# A nanobody against aspartate 1-decarboxylase

The target was bacterial aspartate 1-decarboxylase: MLFQILKSKIHRALVTDANVDYEGSVTLDLDLMEAAGLMTHEMVHIWDVTTGDRLYTYVMLPAPRGSGTVCINGSAAHRIKKGHIVILTSFVNLTLEEYKTHKAKKVLVDKNNKIVKVKEE

The starting nanobody, numbered sequentially along its chain, was: QVQLVESGGGLVQAGGSLRLSCAASGRTSSIYIIAWFRQAPGKEREFVAAVDRNGITYYADSVKGRFTISRDNAKNTVFLQMNSLKPEDTAVYYCAAQVPLGGYVGPNVKDYWGQGTQVTVSS

The predicted pose of the binder on its target:
């Protein structure tokens, strides 16, 4: 039996750009991807703190390390706009045995999307 | 392996311009992003500008509108044109390359760094 468990989240990141005409995805600063353990093309959920909207997409090829980029691409940009605050979350399927030692990564960022702290809980 | 050599640094008066160059050699076809960073004395290294393999450019807010990054594919060289320079731009400027490992671009990226070039902007 597999349980879907939080793998990571990036808490209250600032959306730096939103482009309706680009291929649907989210483009993230490489530092954020590494801290959250996100891979290119991995599914990610985006919870818009500003509006209450929720959607999911996939992570695009990384933006430059240290750029602070959180760019919403494609149809999601109709809902999530530049300047919104979002939570990005990822999930993993675990057995009960794997769950017993599992710790989710929680990435806290400042107003410029620079990593302040990574908690494992 | 990738090697990066910066040039074009120097002393300039506020309001002036400089053009930095980053020449890449070695396995340059593996480079996904070439970026400029800078580090002022007593401060952390910070992102300045970058260009990716597809020609998409990125800028820190502090330099947007003043700095322009460009690429000469024939010479594997990336340029940073720095206009309207301010004393706050004084730093060692580093060129860096982001090279993905393992065939897919993802969290596994190797960074290569140049030695740095000093930029000093006098008031």

All structures and mutational effects here came from computation, not from experiment.

## The target's loop around Pro64

The first mutant was I33M/Y58V. The binder's Ile33, in CDR1, lay against the target's Pro64, and its Tyr58, in CDR2, covered Ala63 and Pro64. A note on this pair: predicted binding fell sharply, and we kept the starting design as the parent. No reliable complex emerged. Valine may have been too short to replace a ring lying over proline, but we could not separate the two mutations.

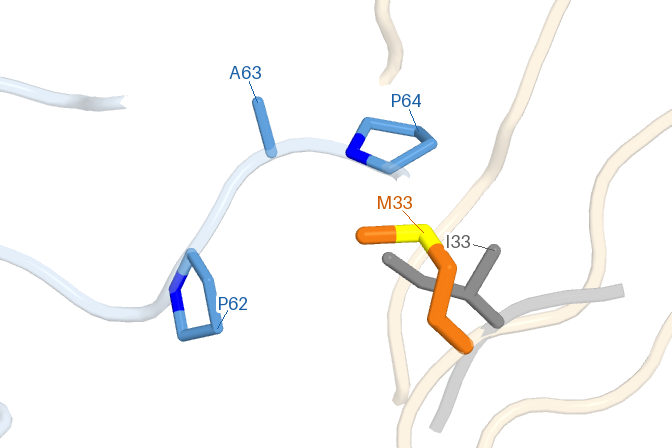
I33M beside the target's Pro62, Ala63 and Pro64, with the old side chain gray, the new one orange and target residues blue. Each close-up shows one of several predicted models, with close polar atoms joined by dashes; the text goes by what most predictions agree on, which may be fewer bonds.

Next came Y32L/V105L. The binder's Tyr32, in CDR1, touched the target's Leu61. Its Val105, in CDR3, touched Leu61 and Pro62 and made a backbone hydrogen bond to Thr40. In the modelled complex, this mutant bound about as favorably as the parent, which we kept. Leu32 reached the target's Leu61 and Pro62, and Ile33 picked up Ala63, while Leu105 held no lasting contact. Gains in CDR1 may have offset the loss in CDR3.

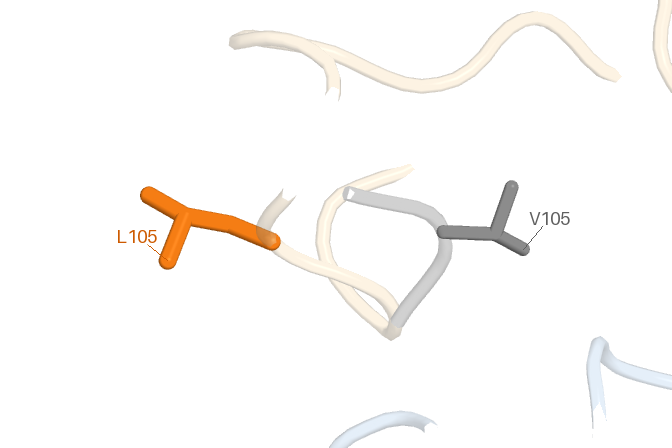
V105L, with the old binder laid onto the new pose and no target residue close enough to draw.

Y58I/P107V replaced the ring over the target's Ala63 and Pro64, along with a CDR3 proline that touched its Glu34 and Met39. With these mutations, the complex was predicted to form less readily, so the parent stayed. Ile58 held only the target's Ala63, and Val107 moved to Leu30 and Met33. Amid other rearrangements, the binder's Lys64 came near the target's Lys82. Thinner cover at position 58, a looser CDR3 and charge repulsion were all plausible costs.

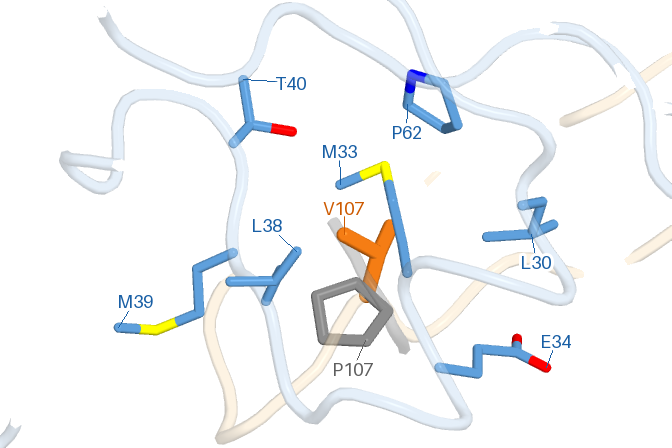
P107V among the target's Leu30, Met33, Glu34, Leu38, Met39, Thr40 and Pro62.

In A50F/V105L, the binder's Ala50, a CDR2 residue against the target's Pro64, changed together with Val105, the link to Thr40. What this did, basically, was leave predicted binding about where it was, and the parent remained. Phe50 touched the target's Ala63 and Pro64, but Leu105 again disengaged and the pose shifted. The binder's Ala35 and Phe37 took up Pro64 as its Phe47 let go, so the interface seemed to trade one set of contacts for another.

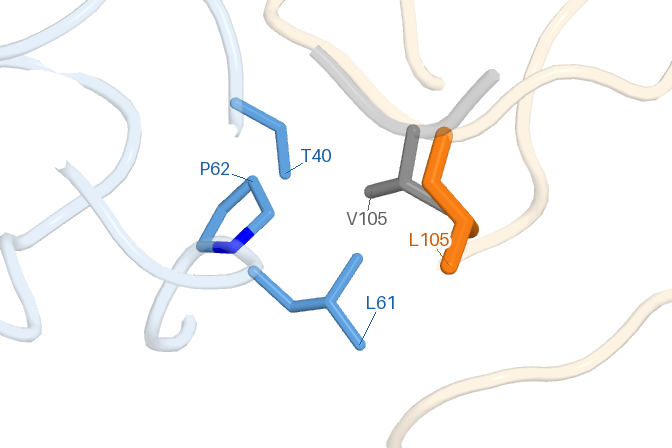
V105L with the target's Thr40, Leu61 and Pro62.

## CDR3 and its neighbors near the target's Leu30 and Thr40

Q98V/V105I changed two CDR3 residues. Gln98 hydrogen-bonded to the backbone of the target's Arg65, and Val105 sat against its Thr40, Leu61 and Pro62. Computed binding afterward was stronger, and this mutant became the parent. Val98 exchanged the polar contact for packing against the target's Leu30. Ile105 kept valine's contacts and added a backbone-to-backbone hydrogen bond with Thr40. Isoleucine, like valine and unlike leucine, branches at the beta carbon and favors an extended backbone, which may have helped that pairing. Either mutation could have supplied the gain.

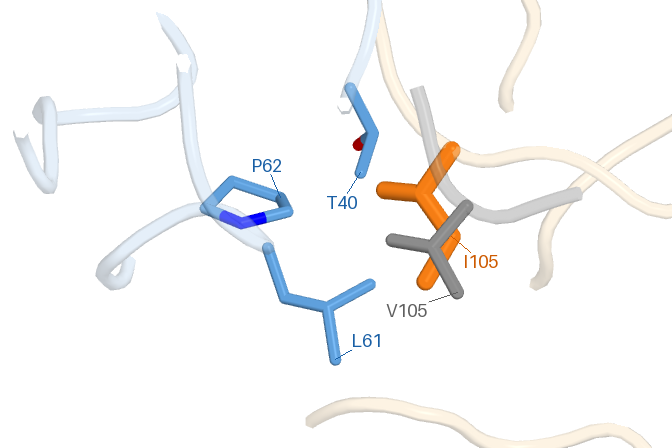
V105I with the target's Thr40, Leu61 and Pro62.

Then we had Y32L/Y58W. In this parent, the binder's Tyr32 touched the target's Leu61 and Pro62 and hydrogen-bonded to the Pro62 backbone, while Tyr58 still covered Ala63 and Pro64. The predictions suggested that the pair could make the binder more potent, and we carried both mutations forward. Leu32 kept only its packing on the target's Pro62, Ile105 lost Leu61, and Trp58 retained both of tyrosine's partners. Aromatic faces pack well against proline, so the broader indole was a plausible, though unisolated, source of the gain.

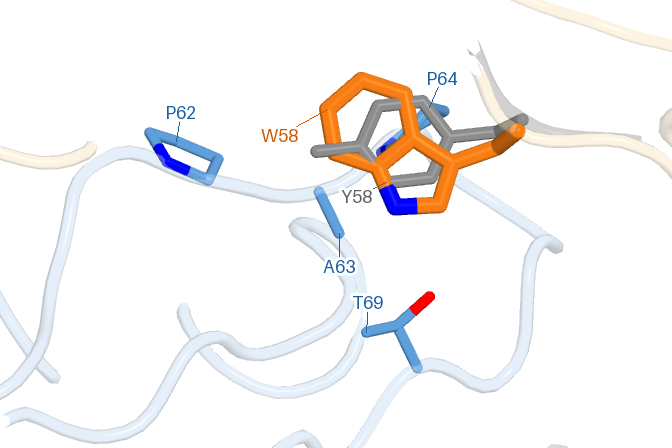
Y58W near the target's Pro62, Ala63, Pro64 and Thr69.

G106E/D111S involved the binder's Gly106, which just grazed the target's Met39, and its Asp111, which formed a salt bridge with Arg65. The note here was that predicted binding dropped steeply, and we discarded the mutant. It had no dependable pose. Serine could not replace the negative charge, and glutamate would have brought a charge toward a largely nonpolar patch. Either might have been enough.

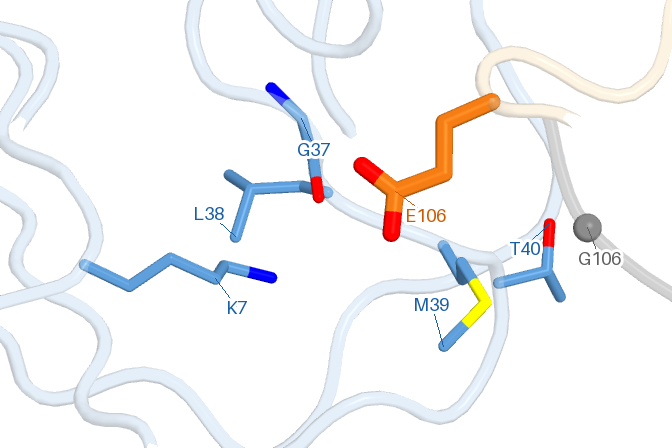
G106E, laid onto the earlier design's pose, near the target's Lys7, Gly37, Leu38, Met39 and Thr40.

L32M/V98I swapped the binder residues touching the target's Pro62 and Leu30, respectively. In the model, this mutant bound far less favorably than the parent, which stood. Met32 touched the target's Leu61 and Pro62, and Ile98 still met Leu30. The binder's Trp58 gained Thr69 and its Val109 gained Leu30, but its Tyr104 and Pro107 both lost Met39. A bulkier residue 98 may have nudged CDR3 aside, although the contacts hardly explained so large a drop.

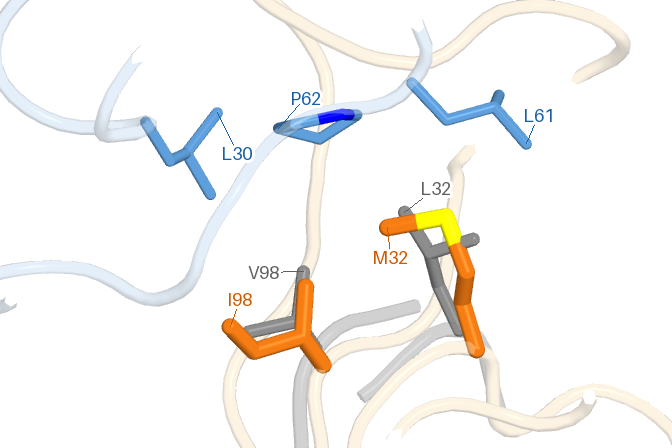
L32M and V98I with the target's Leu30, Leu61 and Pro62.

V98L/P107A again changed the contact with the target's Leu30, now together with the proline resting on its Met39. The complex was expected to form much less readily, and neither mutation was kept. Leu98 still touched the target's Leu30, joined by the binder's Val109, whereas Ala107 made no stable contact. Losing proline probably cost both packing and loop rigidity, and leucine may have crowded its site.

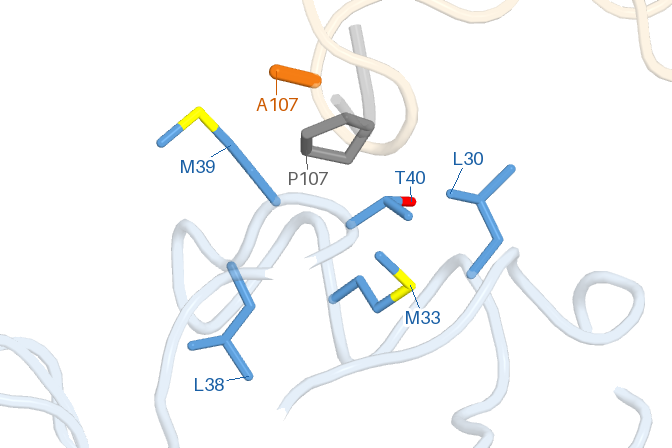
P107A near the target's Leu30, Met33, Leu38, Met39 and Thr40.

## The target's Arg65 and the packing around it

A50L/D111A altered the binder's small contact with the target's Pro64 and its salt bridge to Arg65. What this pair did was greatly reduce predicted binding, leaving the parent in place. No convincing pose was found. Since the larger phenylalanine had been tolerated at position 50, albeit in another background, the missing charge was the likelier cause.

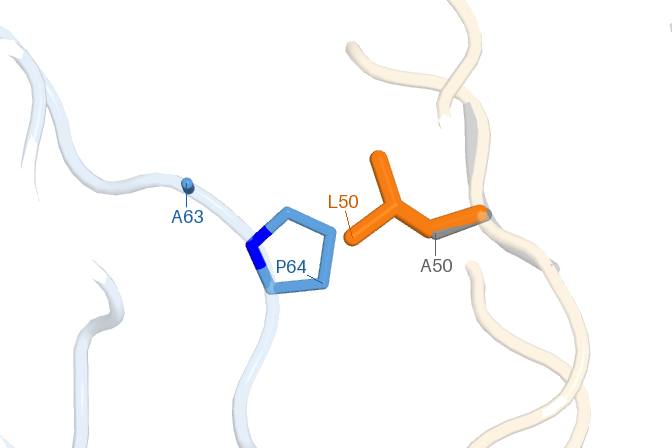
A50L, laid onto the earlier design's pose, beside the target's Ala63 and Pro64.

P107L/D111T changed the binder's partners for the target's Met39 and Arg65. Modelled binding was far weaker, and the parent stayed. Leu107 touched the target's Gly37 and Met39, and Thr111 hydrogen-bonded to Arg65. Both sites remained occupied, so the loss suggested that a neutral hydrogen bond was a poor substitute for a charge pair, that proline's rigidity mattered, or both.

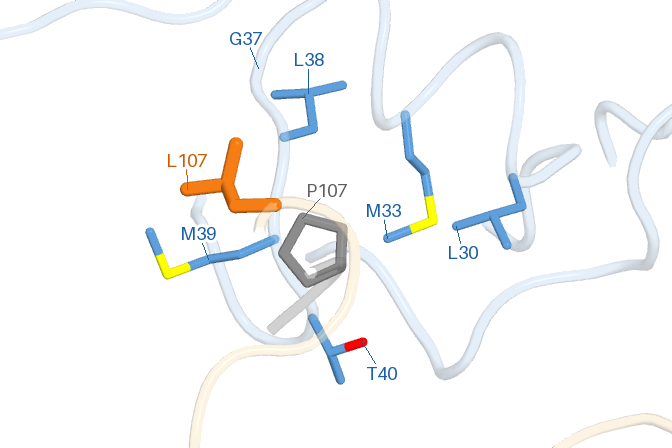
P107L among the target's Leu30, Met33, Gly37, Leu38, Met39 and Thr40.

For I33M/Y104V, the binder's Ile33 started on the target's Pro62 and Pro64, and its Tyr104, in CDR3, on Met39. By prediction, these mutations left the binder about equally potent, and we did not adopt them. Both new residues kept those contacts, while the binder's Ile105 added packing on Thr40 and Leu61, and its Val109 on Leu30. Position 104 apparently did not need an aromatic ring. The tolerance for Met33 also made Y58V the likelier problem in the first mutant.

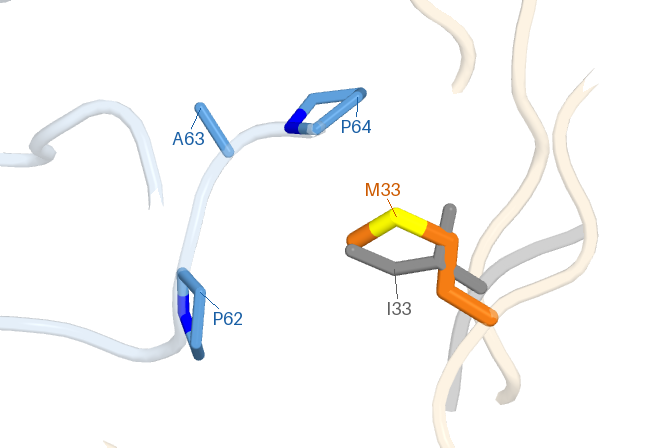
I33M beside the target's Pro62, Ala63 and Pro64.

V98Q/P107A restored the original glutamine where valine touched the target's Leu30, and removed the proline on its Met39. Our note on this one: predicted binding went down, so the parent was retained. Gln98 regained its hydrogen bond to the target's Arg65 backbone and touched Pro64, but neither Ala107 nor Tyr104 held Met39. The drop was smaller than with V98L/P107A, which suggested that leucine suited position 98 less than glutamine did. Being hydrophobic was evidently not enough.

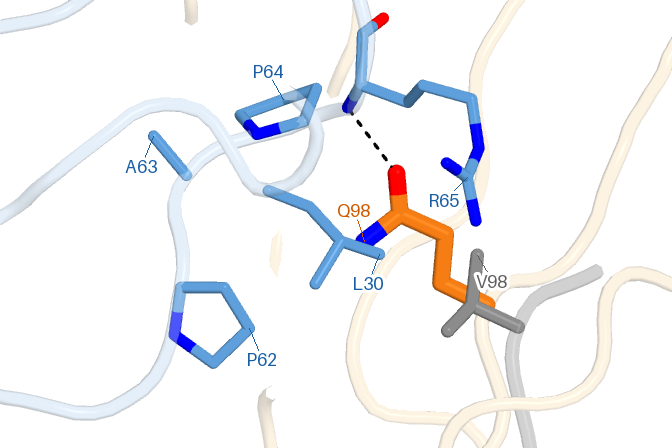
V98Q near the target's Leu30, Pro62, Ala63, Pro64 and Arg65.

I33V/D111V put valine in place of both the residue spanning the target's Pro62 and Pro64 and the aspartate paired with its Arg65. In the computed complex, the mutant bound much less favorably than the parent and was dropped. Val33 reached only the target's Pro62, and Val111 had no consistent partner. The pose shifted, with the binder's Phe37 and Phe47 losing the target's Arg65, Gly66 and Ser67, and CDR2 meeting Tyr22 and Glu23. The salt bridge had probably helped fix the orientation.

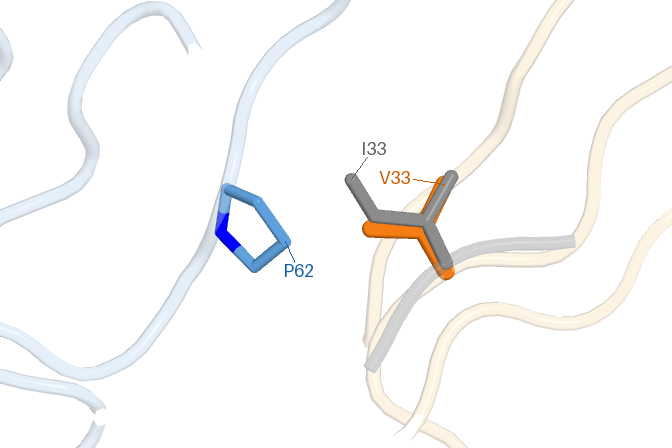
I33V near the target's Pro62, with the old binder laid onto the new pose.

## The patch around the target's Met39 and Thr40

Y104P/G106A changed the residues flanking the binder's Ile105. Tyr104 rested on the target's Met39, which Gly106 only brushed. With these mutations, the complex was predicted to form more readily, and the mutant became the parent. Pro104 kept the target's Met39, Ala106 reached its Met33, and Ile105 gained packing against Thr40. Both mutations restrict backbone motion, so together they may have held the loop in its binding shape while adding a small nonpolar contact.

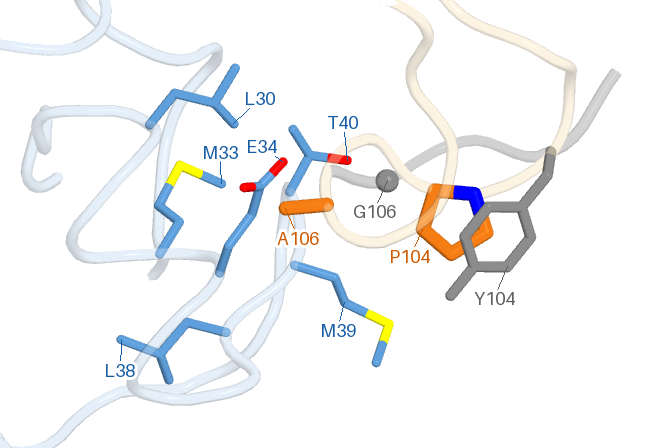
G106A and Y104P, with the old binder laid onto the new pose, near the target's Leu30, Met33, Glu34, Leu38, Met39 and Thr40.

In A50W/I105T, the binder's Ala50 had touched the target's Pro64, while Ile105 had packed on Thr40 and Pro62 and hydrogen-bonded to Thr40 through its backbone. What the pair did was cut predicted binding heavily, and the parent stood. Trp50 still touched the target's Pro64, but the pose moved, the binder's Phe47 lost Pro64 and Gly66, and Thr105 disengaged. Threonine is beta-branched but polar, so branching alone may not have sufficed. Tryptophan's bulk could also have displaced the binder.

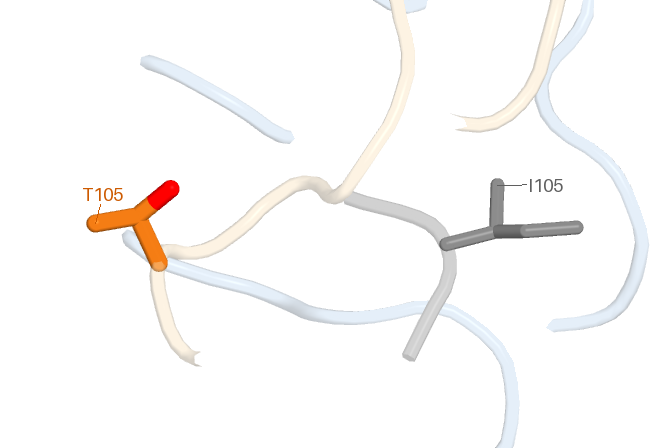
I105T, with the old binder laid onto the new pose and no target residue close enough to draw.

## The whole interface

The best design carried Y32L/Y58W/Q98V/Y104P/V105I/G106A. It had a confidently modelled interface and was predicted to bind far better than the starting nanobody.

Its sequence was: QVQLVESGGGLVQAGGSLRLSCAASGRTSSILIIAWFRQAPGKEREFVAAVDRNGITWYADSVKGRFTISRDNAKNTVFLQMNSLKPEDTAVYYCAAVVPLGGPIAPNVKDYWGQGTQVTVSS

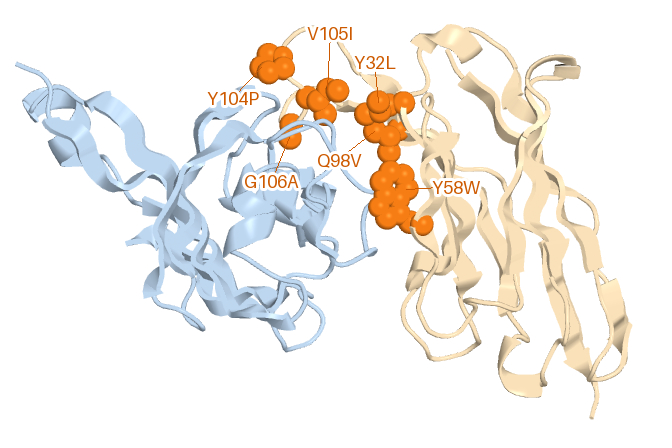
The whole final complex, with the target pale blue, the binder pale orange and side chains that differ from the start shown as orange spheres.

So what did this target want? The predictions favored nonpolar cover over its loop from Pro62 to Ser67, supplied by the binder's Leu32, Ile33, Phe37, Phe47, Ala50 and a broad aromatic at 58. They favored a negative charge at binder position 111 against the target's Arg65, and the final model also paired the binder's Glu44 with the target's Lys114. In CDR3, they favored compact hydrophobic residues: Val98 on the target's Leu30, Pro104 on Met39, Ala106 on Met33, and Ile105 with its backbone paired to Thr40.

Because mutations came in pairs, the warnings were inferences. Every mutant that replaced the binder's Asp111 or Pro107 fared worse, although that proline showed no steady contact in the final model and may mainly have shaped the loop. The predictions also argued against valine or isoleucine at 58, leucine or isoleucine at 98, threonine at 105 and glutamate at 106, while larger residues at 50 never brought a gain.